# A nanobody against the flagellar rod protein FlgC

FlgC from Aquifex aeolicus is part of the rod in the flagellar basal body. The nanobody's site combines the target's N-terminal tail and helix, its C-terminal helix, and an acidic loop with flanking strands. All structures and binding outcomes here are computed, not measured.

Target sequence: MMDIFNALDISASGMYAQRIRMNTVASNLANYESFKSDGTPFNRLVPVFEAVENLEDPSEVYVNVREIREVPGFKLIYDPENPNADERGYVRLPNIEPVKEMVDMITAVRSYEANLKAFSLTKEIFERTFEAWK

Starting nanobody: ELQLVESGGGLVQAGGSLTVSCAASGFAISDYPMGWSRQAPGKERELVAGISPISITLYADTVKGRFTISRDNAKNTLYLQMNSLKPEDTAMYYCARVRVGLSSGKPDFEYWGQGTQVTVSG

Here is the predicted structure of the unmutated complex.
Amino acid sequence: MMDIFNALDISASGMYAQRIRMNTVASNLANYESFKSDGTPFNRLVPVFEAVENLEDPSEVYVNVREIREVPGFKLIYDPENPNADERGYVRLPNIEPVKEMVDMITAVRSYEANLKAFSLTKEIFERTFEAWK
Amino acid sequence: ELQLVESGGGLVQAGGSLTVSCAASGFAISDYPMGWSRQAPGKERELVAGISPISITLYADTVKGRFTISRDNAKNTLYLQMNSLKPEDTAMYYCARVRVGLSSGKPDFEYWGQGTQVTVSG
Repeated sequence: MMDIFNALDISASGMYAQRIRMNTVASNLANYESFKSDGTPFNRLVPVFEAVENLEDPSEVYVNVREIREVPGFKLIYDPENPNADERGYVRLPNIEPVKEMVDMITAVRSYEANLKAFSLTKEIFERTFEAWK
Repeated sequence: ELQLVESGGGLVQAGGSLTVSCAASGFAISDYPMGWSRQAPGKERELVAGISPISITLYADTVKGRFTISRDNAKNTLYLQMNSLKPEDTAMYYCARVRVGLSSGKPDFEYWGQGTQVTVSG
């Protein structure tokens, strides 16, 4: 049987996780042609999530953000007019595909909205039931 | 051994403020939903405020905007700040580990203390 406080925690943790995911995707989109100060390509950011079990009911699991991980790597693009191009005309760019990041953004927003709806409904149930109980 | 010890109650004038506290031992208050209930003479016990393990707070409409639940995990202590007190707030206040079933909506108080009396005059 799900407790209202645990249901709120589950949906609230989901909202937070998806906001972090939106932020990392936004950073990746802003930096898909960017370089770090040492001249290497910007590393794609990936949030790492962990499941946290409720002590009294392990089937009730909420989400925590463990870290924001940098994933090293690059792709080669032929662009001889680019100031960062090598002698063969190739540029080392971040290994970030903007279309894939945009899809991930859409998914994160939808997941955020689903959690927000669950949170709002749970809170409304509490308020309605609490008043009737008195 | 689980213990909850409430303190900080007293007599206060209408419109005044008071903070009650609850020292917990035997478990970490950060691990469980915690709440404050109250019982006035001749009335049923009611849940007035609750706080989840990740600090999501809920309030009864009768106290919303006037009462604030909080906790200090380092001291393992739960608080209820009560502002703009009314004579209707007069009750014995109990700290509890609480569950509120999603389908039933009925509070289940797993553990509670002896309570601390709050009396609002005027």

Numbering runs sequentially along each chain, not by an antibody scheme, and residues belong to the binder unless marked as the target's. Each variant is compared with the reference, the best design so far, and its replacements carry forward only where stated.

## The CDR loops and the target's helices

What does V100N+G101L do in CDR3, where Val100 makes backbone hydrogen bonds to target Asp3 and Ile4, and Gly101 grazes the target's tail?

The variant is predicted to bind far worse, with no reliable placement on the target. This close approach may need a small residue at 101 or a nonpolar one at 100.

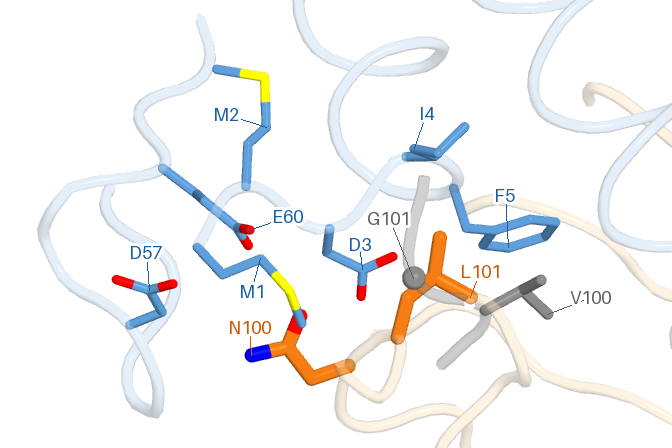
V100N+G101L near target Asp3 and Ile4, with the old binder overlaid on the new pose (old side chains gray, new orange, target blue). These views use one predicted model apiece and draw its polar contacts as dashes; some don't hold up in repeat predictions, and the text doesn't count them.

How does G50F+P107M fare, given that Gly50 skims target Phe5 and Pro107 rests on target Trp133?

It scores far below the reference and finds no dependable pose. Crowding at 50 or a loosened CDR3 could be responsible.

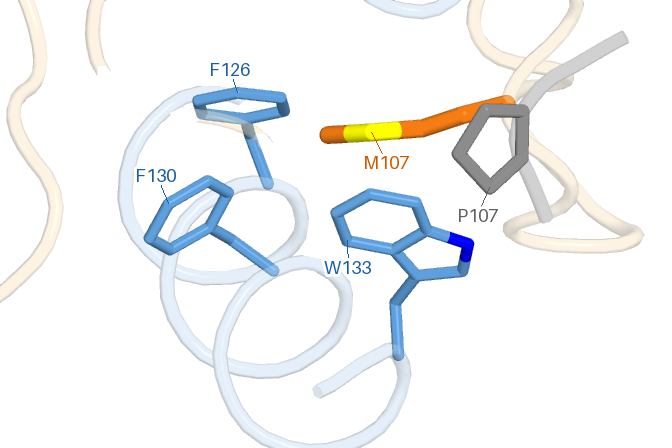
P107M beside target Phe126, Phe130 and Trp133.

Pro53 and Gly105 only brush target Asp9 and Thr129, respectively, so what follows from P53N+G105L?

The modelled interface improves, and this becomes the reference. Asn53 hydrogen-bonds through its backbone to target Asp9, while Leu105 lies against target Ile125 and Thr129. Either could help: proline lacks a backbone NH to donate, and leucine adds nonpolar contact.

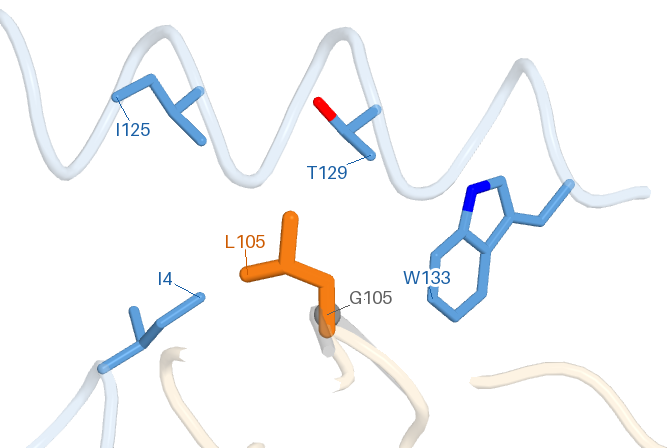
G105L beside target Ile125 and Thr129.

What about G50V+R99N+V100K, where Gly50 lies near target Phe5, Arg99 pairs with target Asp3 and Asp57, and Val100 contacts target Ile4 and Phe126?

This is predicted to weaken binding. In a shifted pose, Val50 meets target Phe5 and Phe130, Asn99 has no steady partner, and Lys100 reaches target Asp57 and Glu60. The new salt bridges apparently cannot repay the loss of Arg99's bridges and the backbone bond to target Ile4.

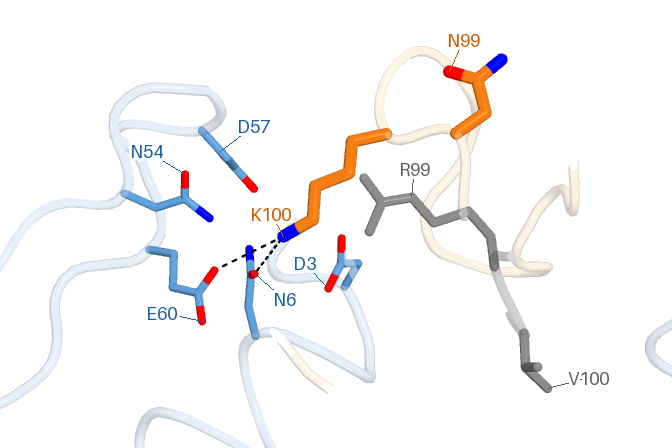
R99N+V100K near target Asp3, Asp57 and Glu60, with the old binder overlaid on the new pose.

How does I54R+L58E affect CDR2, where Ile54 touches target Asp9 and Tyr62, and Leu58 sits among target Phe5, Leu8, Lys123 and Phe126?

The modelled interface deteriorates sharply, leaving the pose uncertain. Burying a charge in the largely hydrophobic surroundings of 58 is a likely cost, though Arg54 may contribute.

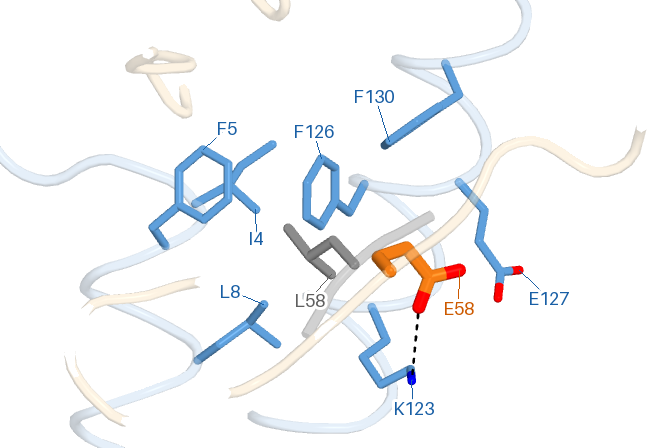
L58E among target Phe5, Leu8 and Phe126.

What comes of D31T+N53M+L105G, when Asp31 bonds to target Asn54, Asn53 bonds to target Asp9, and Leu105 covers target Ile125 and Thr129?

Predicted binding is about the same. Thr31 and Gly105 make little contact, but Met53 keeps the backbone bond to target Asp9, hinting that this bond matters more than leucine at 105.

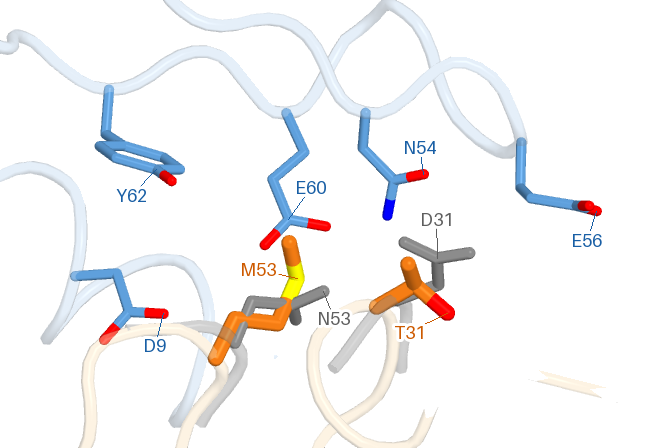
D31T+N53M near target Asp9, Asn54 and Glu60.

Asn53 and Ile54 both offer their backbones to target Asp9; how does N53R+I54L compare?

It is predicted to bind better, and both replacements are kept. The two bonds persist, and Leu54 has the same partners as isoleucine. Arg53 stretches along target Asn54 and Tyr62, so its reach may help, although its effect is not isolated.

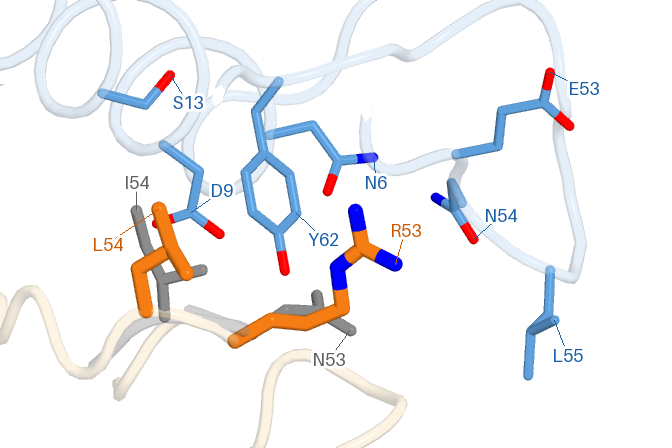
N53R+I54L near target Asp9, Asn54 and Tyr62.

## Around target Phe5 and Trp133

What happens with R99K+K106Y, where Arg99 leans on target Asp3 and Lys106 on target Trp133?

The variant scores slightly below the reference. Tyr106 meets target Thr129 and Ala132, but the pose moves, Lys99 has no lasting contact, and Val100 loses its backbone bond to target Ile4. Those losses may outweigh the new packing.

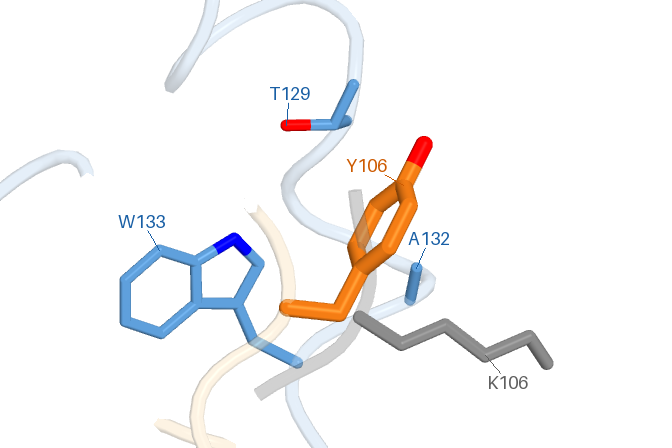
K106Y near target Thr129, Ala132 and Trp133.

Pro33 and Val98 both touch target Phe5, so what does P33T+V98I change?

The predicted outcome hardly moves. Thr33 and Ile98 contact the same ring, which seems to accept modest changes in shape around it.

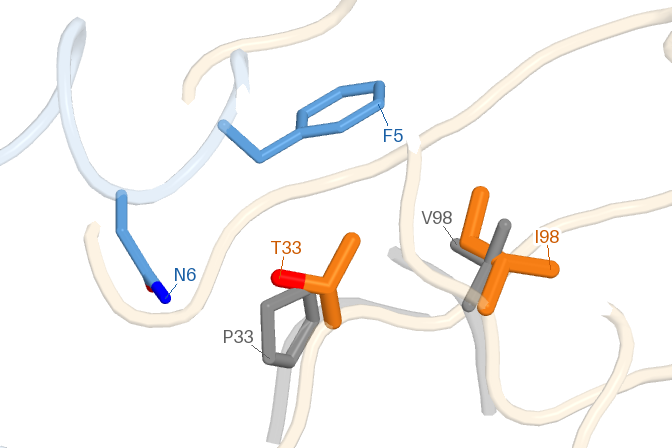
P33T+V98I beside target Phe5 and Asn6.

And V98I+F109Y+E110L, with Val98 on target Phe5, Phe109 lacking a steady partner, and Glu110 near the like charge of target Glu56?

It scores level with the reference. Ile98 keeps its contact, while Tyr109 and Leu110 scarcely reach the target. Any relief of repulsion may be offset by rearranged framework contacts.

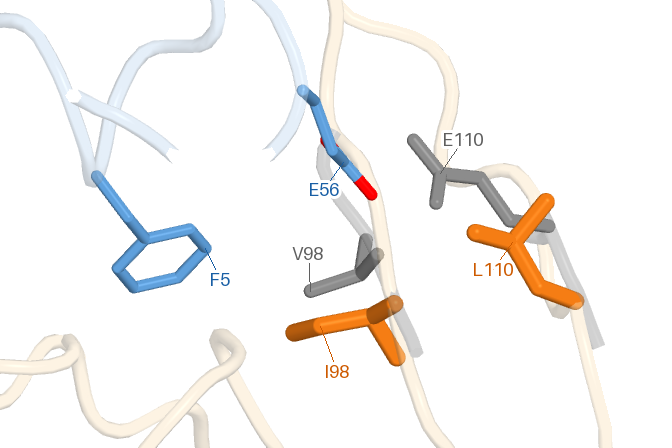
V98I+E110L near target Phe5 and Glu56.

What does P33T+S103E+L105G bring, where Pro33 touches target Phe5, Ser103 has no stable contact, and Leu105 meets target Thr129?

The modelled interface improves slightly, and all three carry forward. Thr33 stays on target Phe5, Glu103 remains free, and the Gly105 backbone bonds to target Trp133. Earlier variants containing P33T or L105G were neutral, so the source of this small gain is unclear.

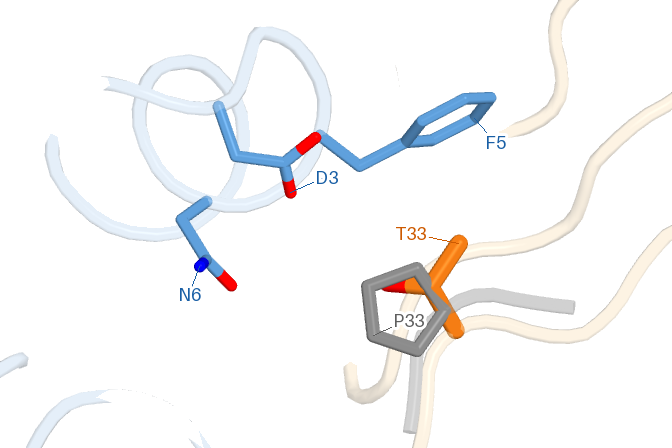
P33T near target Asp3, Phe5 and Asn6.

With Thr33 on target Phe5 and Glu110 near target Glu56, how does T33F+E110D turn out?

It is predicted to bind worse. Phe33 spreads across target Asp3, Phe5, Asn6 and Glu60, while Asp110 makes no steady contact. The large ring may shield polar groups from water without offering them hydrogen bonds.

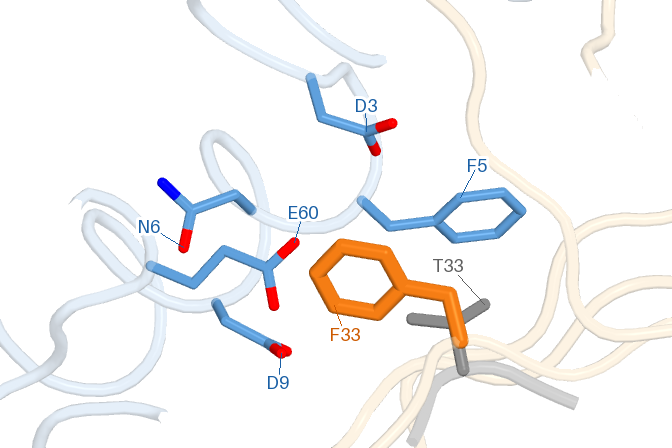
T33F near target Asp3, Phe5, Asn6 and Glu60.

## The target's tail, Asp9 and acidic loop

What is the effect of R53K+G101S, where Arg53 engages target Asp9, Glu53, Asn54 and Tyr62, and Gly101 skirts the target's tail?

Computed binding is essentially unchanged. Lys53 retains only the backbone bond to target Asp9, again suggesting that this is the position's main contribution. Small Ser101 touches the tail as lightly as glycine does.

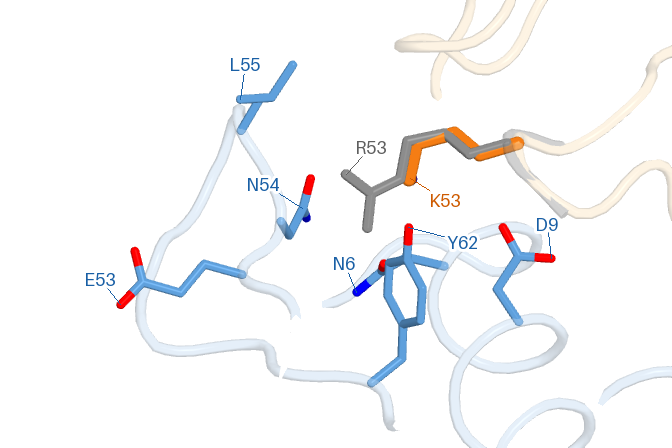
R53K near target Asp9, Glu53, Asn54 and Tyr62.

How about V100L+K106E, with Val100 against target Ile4 and Phe5, and Lys106 just reaching target Trp133?

The two designs score alike. Leu100 preserves the backbone bond to target Ile4 and adds contact with target Phe126, while Glu106 stays peripheral. A somewhat larger nonpolar residue appears acceptable at 100.

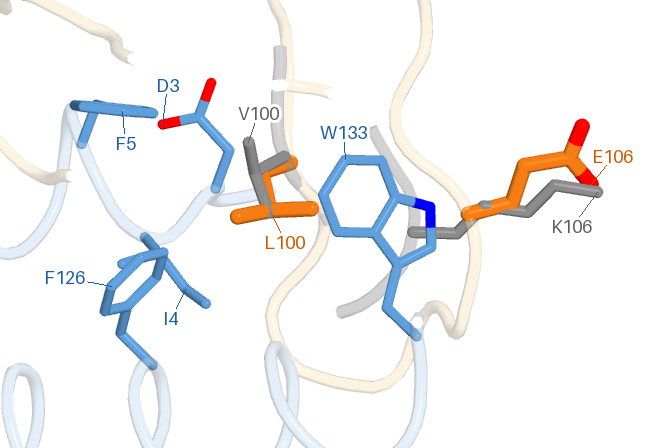
V100L+K106E near target Ile4, Phe5, Phe126 and Trp133.

Where does K106E+E110L land, given Lys106 at the edge of target Trp133 and Glu110 close to target Glu56?

It scores slightly above the reference and takes its place. Neither new side chain makes much contact, but Arg97 gains a salt bridge to target Glu56. Removing a negative charge beside the acidic loop plausibly helps, though E110L brought no net gain in other company.

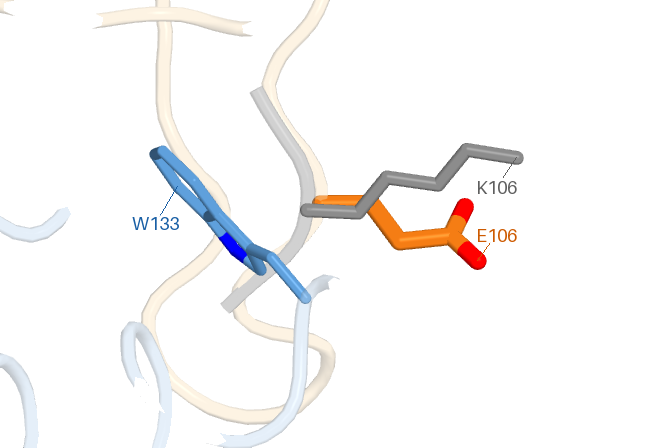
K106E near target Trp133.

What results from Y32A+L54V, when Tyr32 lies on target Leu55 and Glu56, and Leu54 on target Asp9 and Tyr62?

The pair is predicted to weaken binding greatly. Ala32 loses hold of the loop, and although Val54 still touches both partners, the backbone bonds from 53 and 54 to target Asp9 disappear. Either shortened side chain could be unseating CDR2.

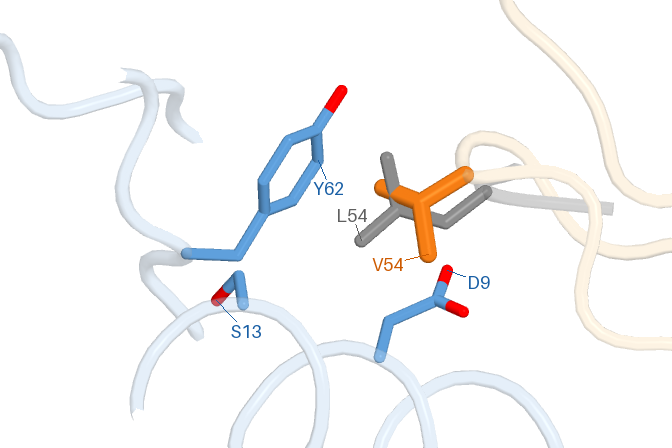
L54V near target Asp9, Ser13 and Tyr62.

Arg53 bonds to target Asn6, Asp9 and Glu53, Leu54 bonds to target Asp9, and Glu106 is free; what does R53P+L54I+E106K do?

The modelled interface deteriorates markedly. Lys106 settles on target Trp133, but neither Pro53 nor Ile54 bonds to target Asp9. Proline's missing NH is a likely cause.

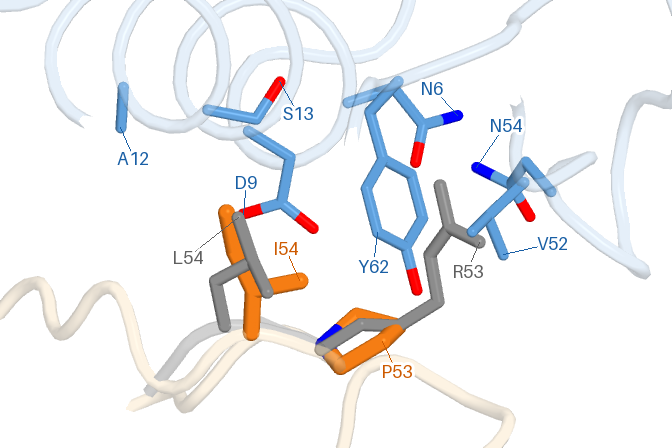
R53P+L54I near target Asn6, Asp9 and Tyr62.

How does T33P+R53P+L54I behave, altering those same CDR2 contacts along with Thr33 on target Phe5?

It scores far below the reference. Pro33 keeps its contact and Ile54 keeps its backbone bond, yet Pro53 hardly reaches target Asp9. This points toward Pro53, although no variant changes it alone.

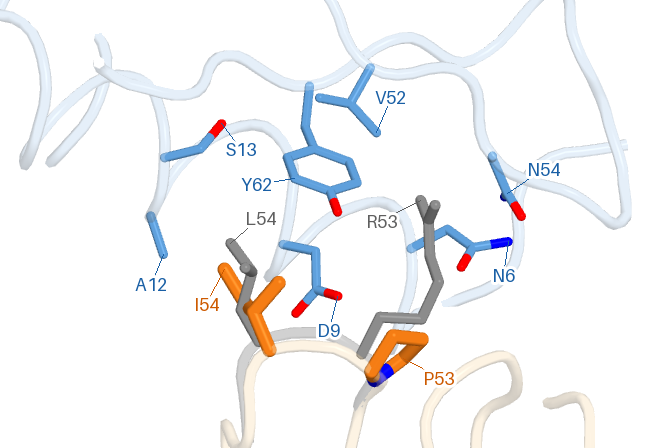
R53P+L54I beside target Asp9, Asn54 and Tyr62.

## The whole interface

The best design is the variant that adds K106E+E110L, differing from the start by P33T+P53R+I54L+S103E+K106E+E110L. It is predicted to bind far better than the start, with moderate confidence in the modelled interface.

Its sequence: ELQLVESGGGLVQAGGSLTVSCAASGFAISDYTMGWSRQAPGKERELVAGISRLSITLYADTVKGRFTISRDNAKNTLYLQMNSLKPEDTAMYYCARVRVGLESGEPDFLYWGQGTQVTVSG

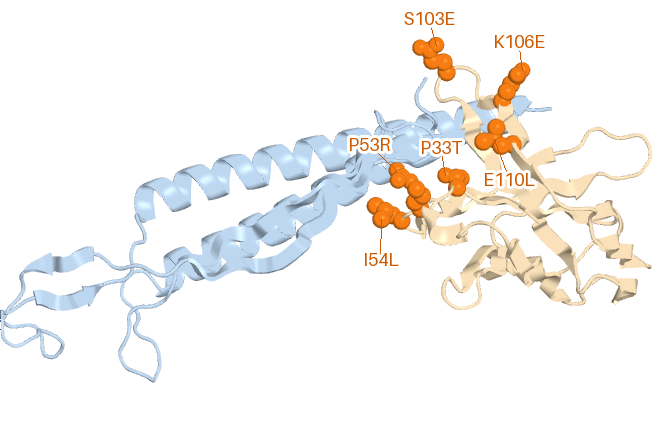
The final complex, with the target pale blue, the binder pale orange and side chains that differ from the start as orange spheres.

What does FlgC want from a binder?

The predictions favor a CDR2 whose backbone bonds to target Asp9 from both 53 and 54. Arginine or lysine suits 53, with leucine at 54, while nonpolar Ile56 and Leu58 cover the patch formed by target Phe5, Leu8, Phe119 and Phe126. In CDR1, they favor keeping Tyr32 against the acidic loop and a compact residue at 33.

In CDR3, the favored pattern is valine or leucine at 100 and glycine or serine at 101, with the backbone paired to the target's tail. Arg97 and Arg99 meet target acids, and Pro107 rests on target Trp133. Positions 103, 105, 106 and 110 appear more permissive.

The predictions argue against proline at 53, charges at 54, 58 or 100, bulk at 33, 50 or 101, and trimming 32 and 54 together. Each of these cautions is inferred from replacements made in combination.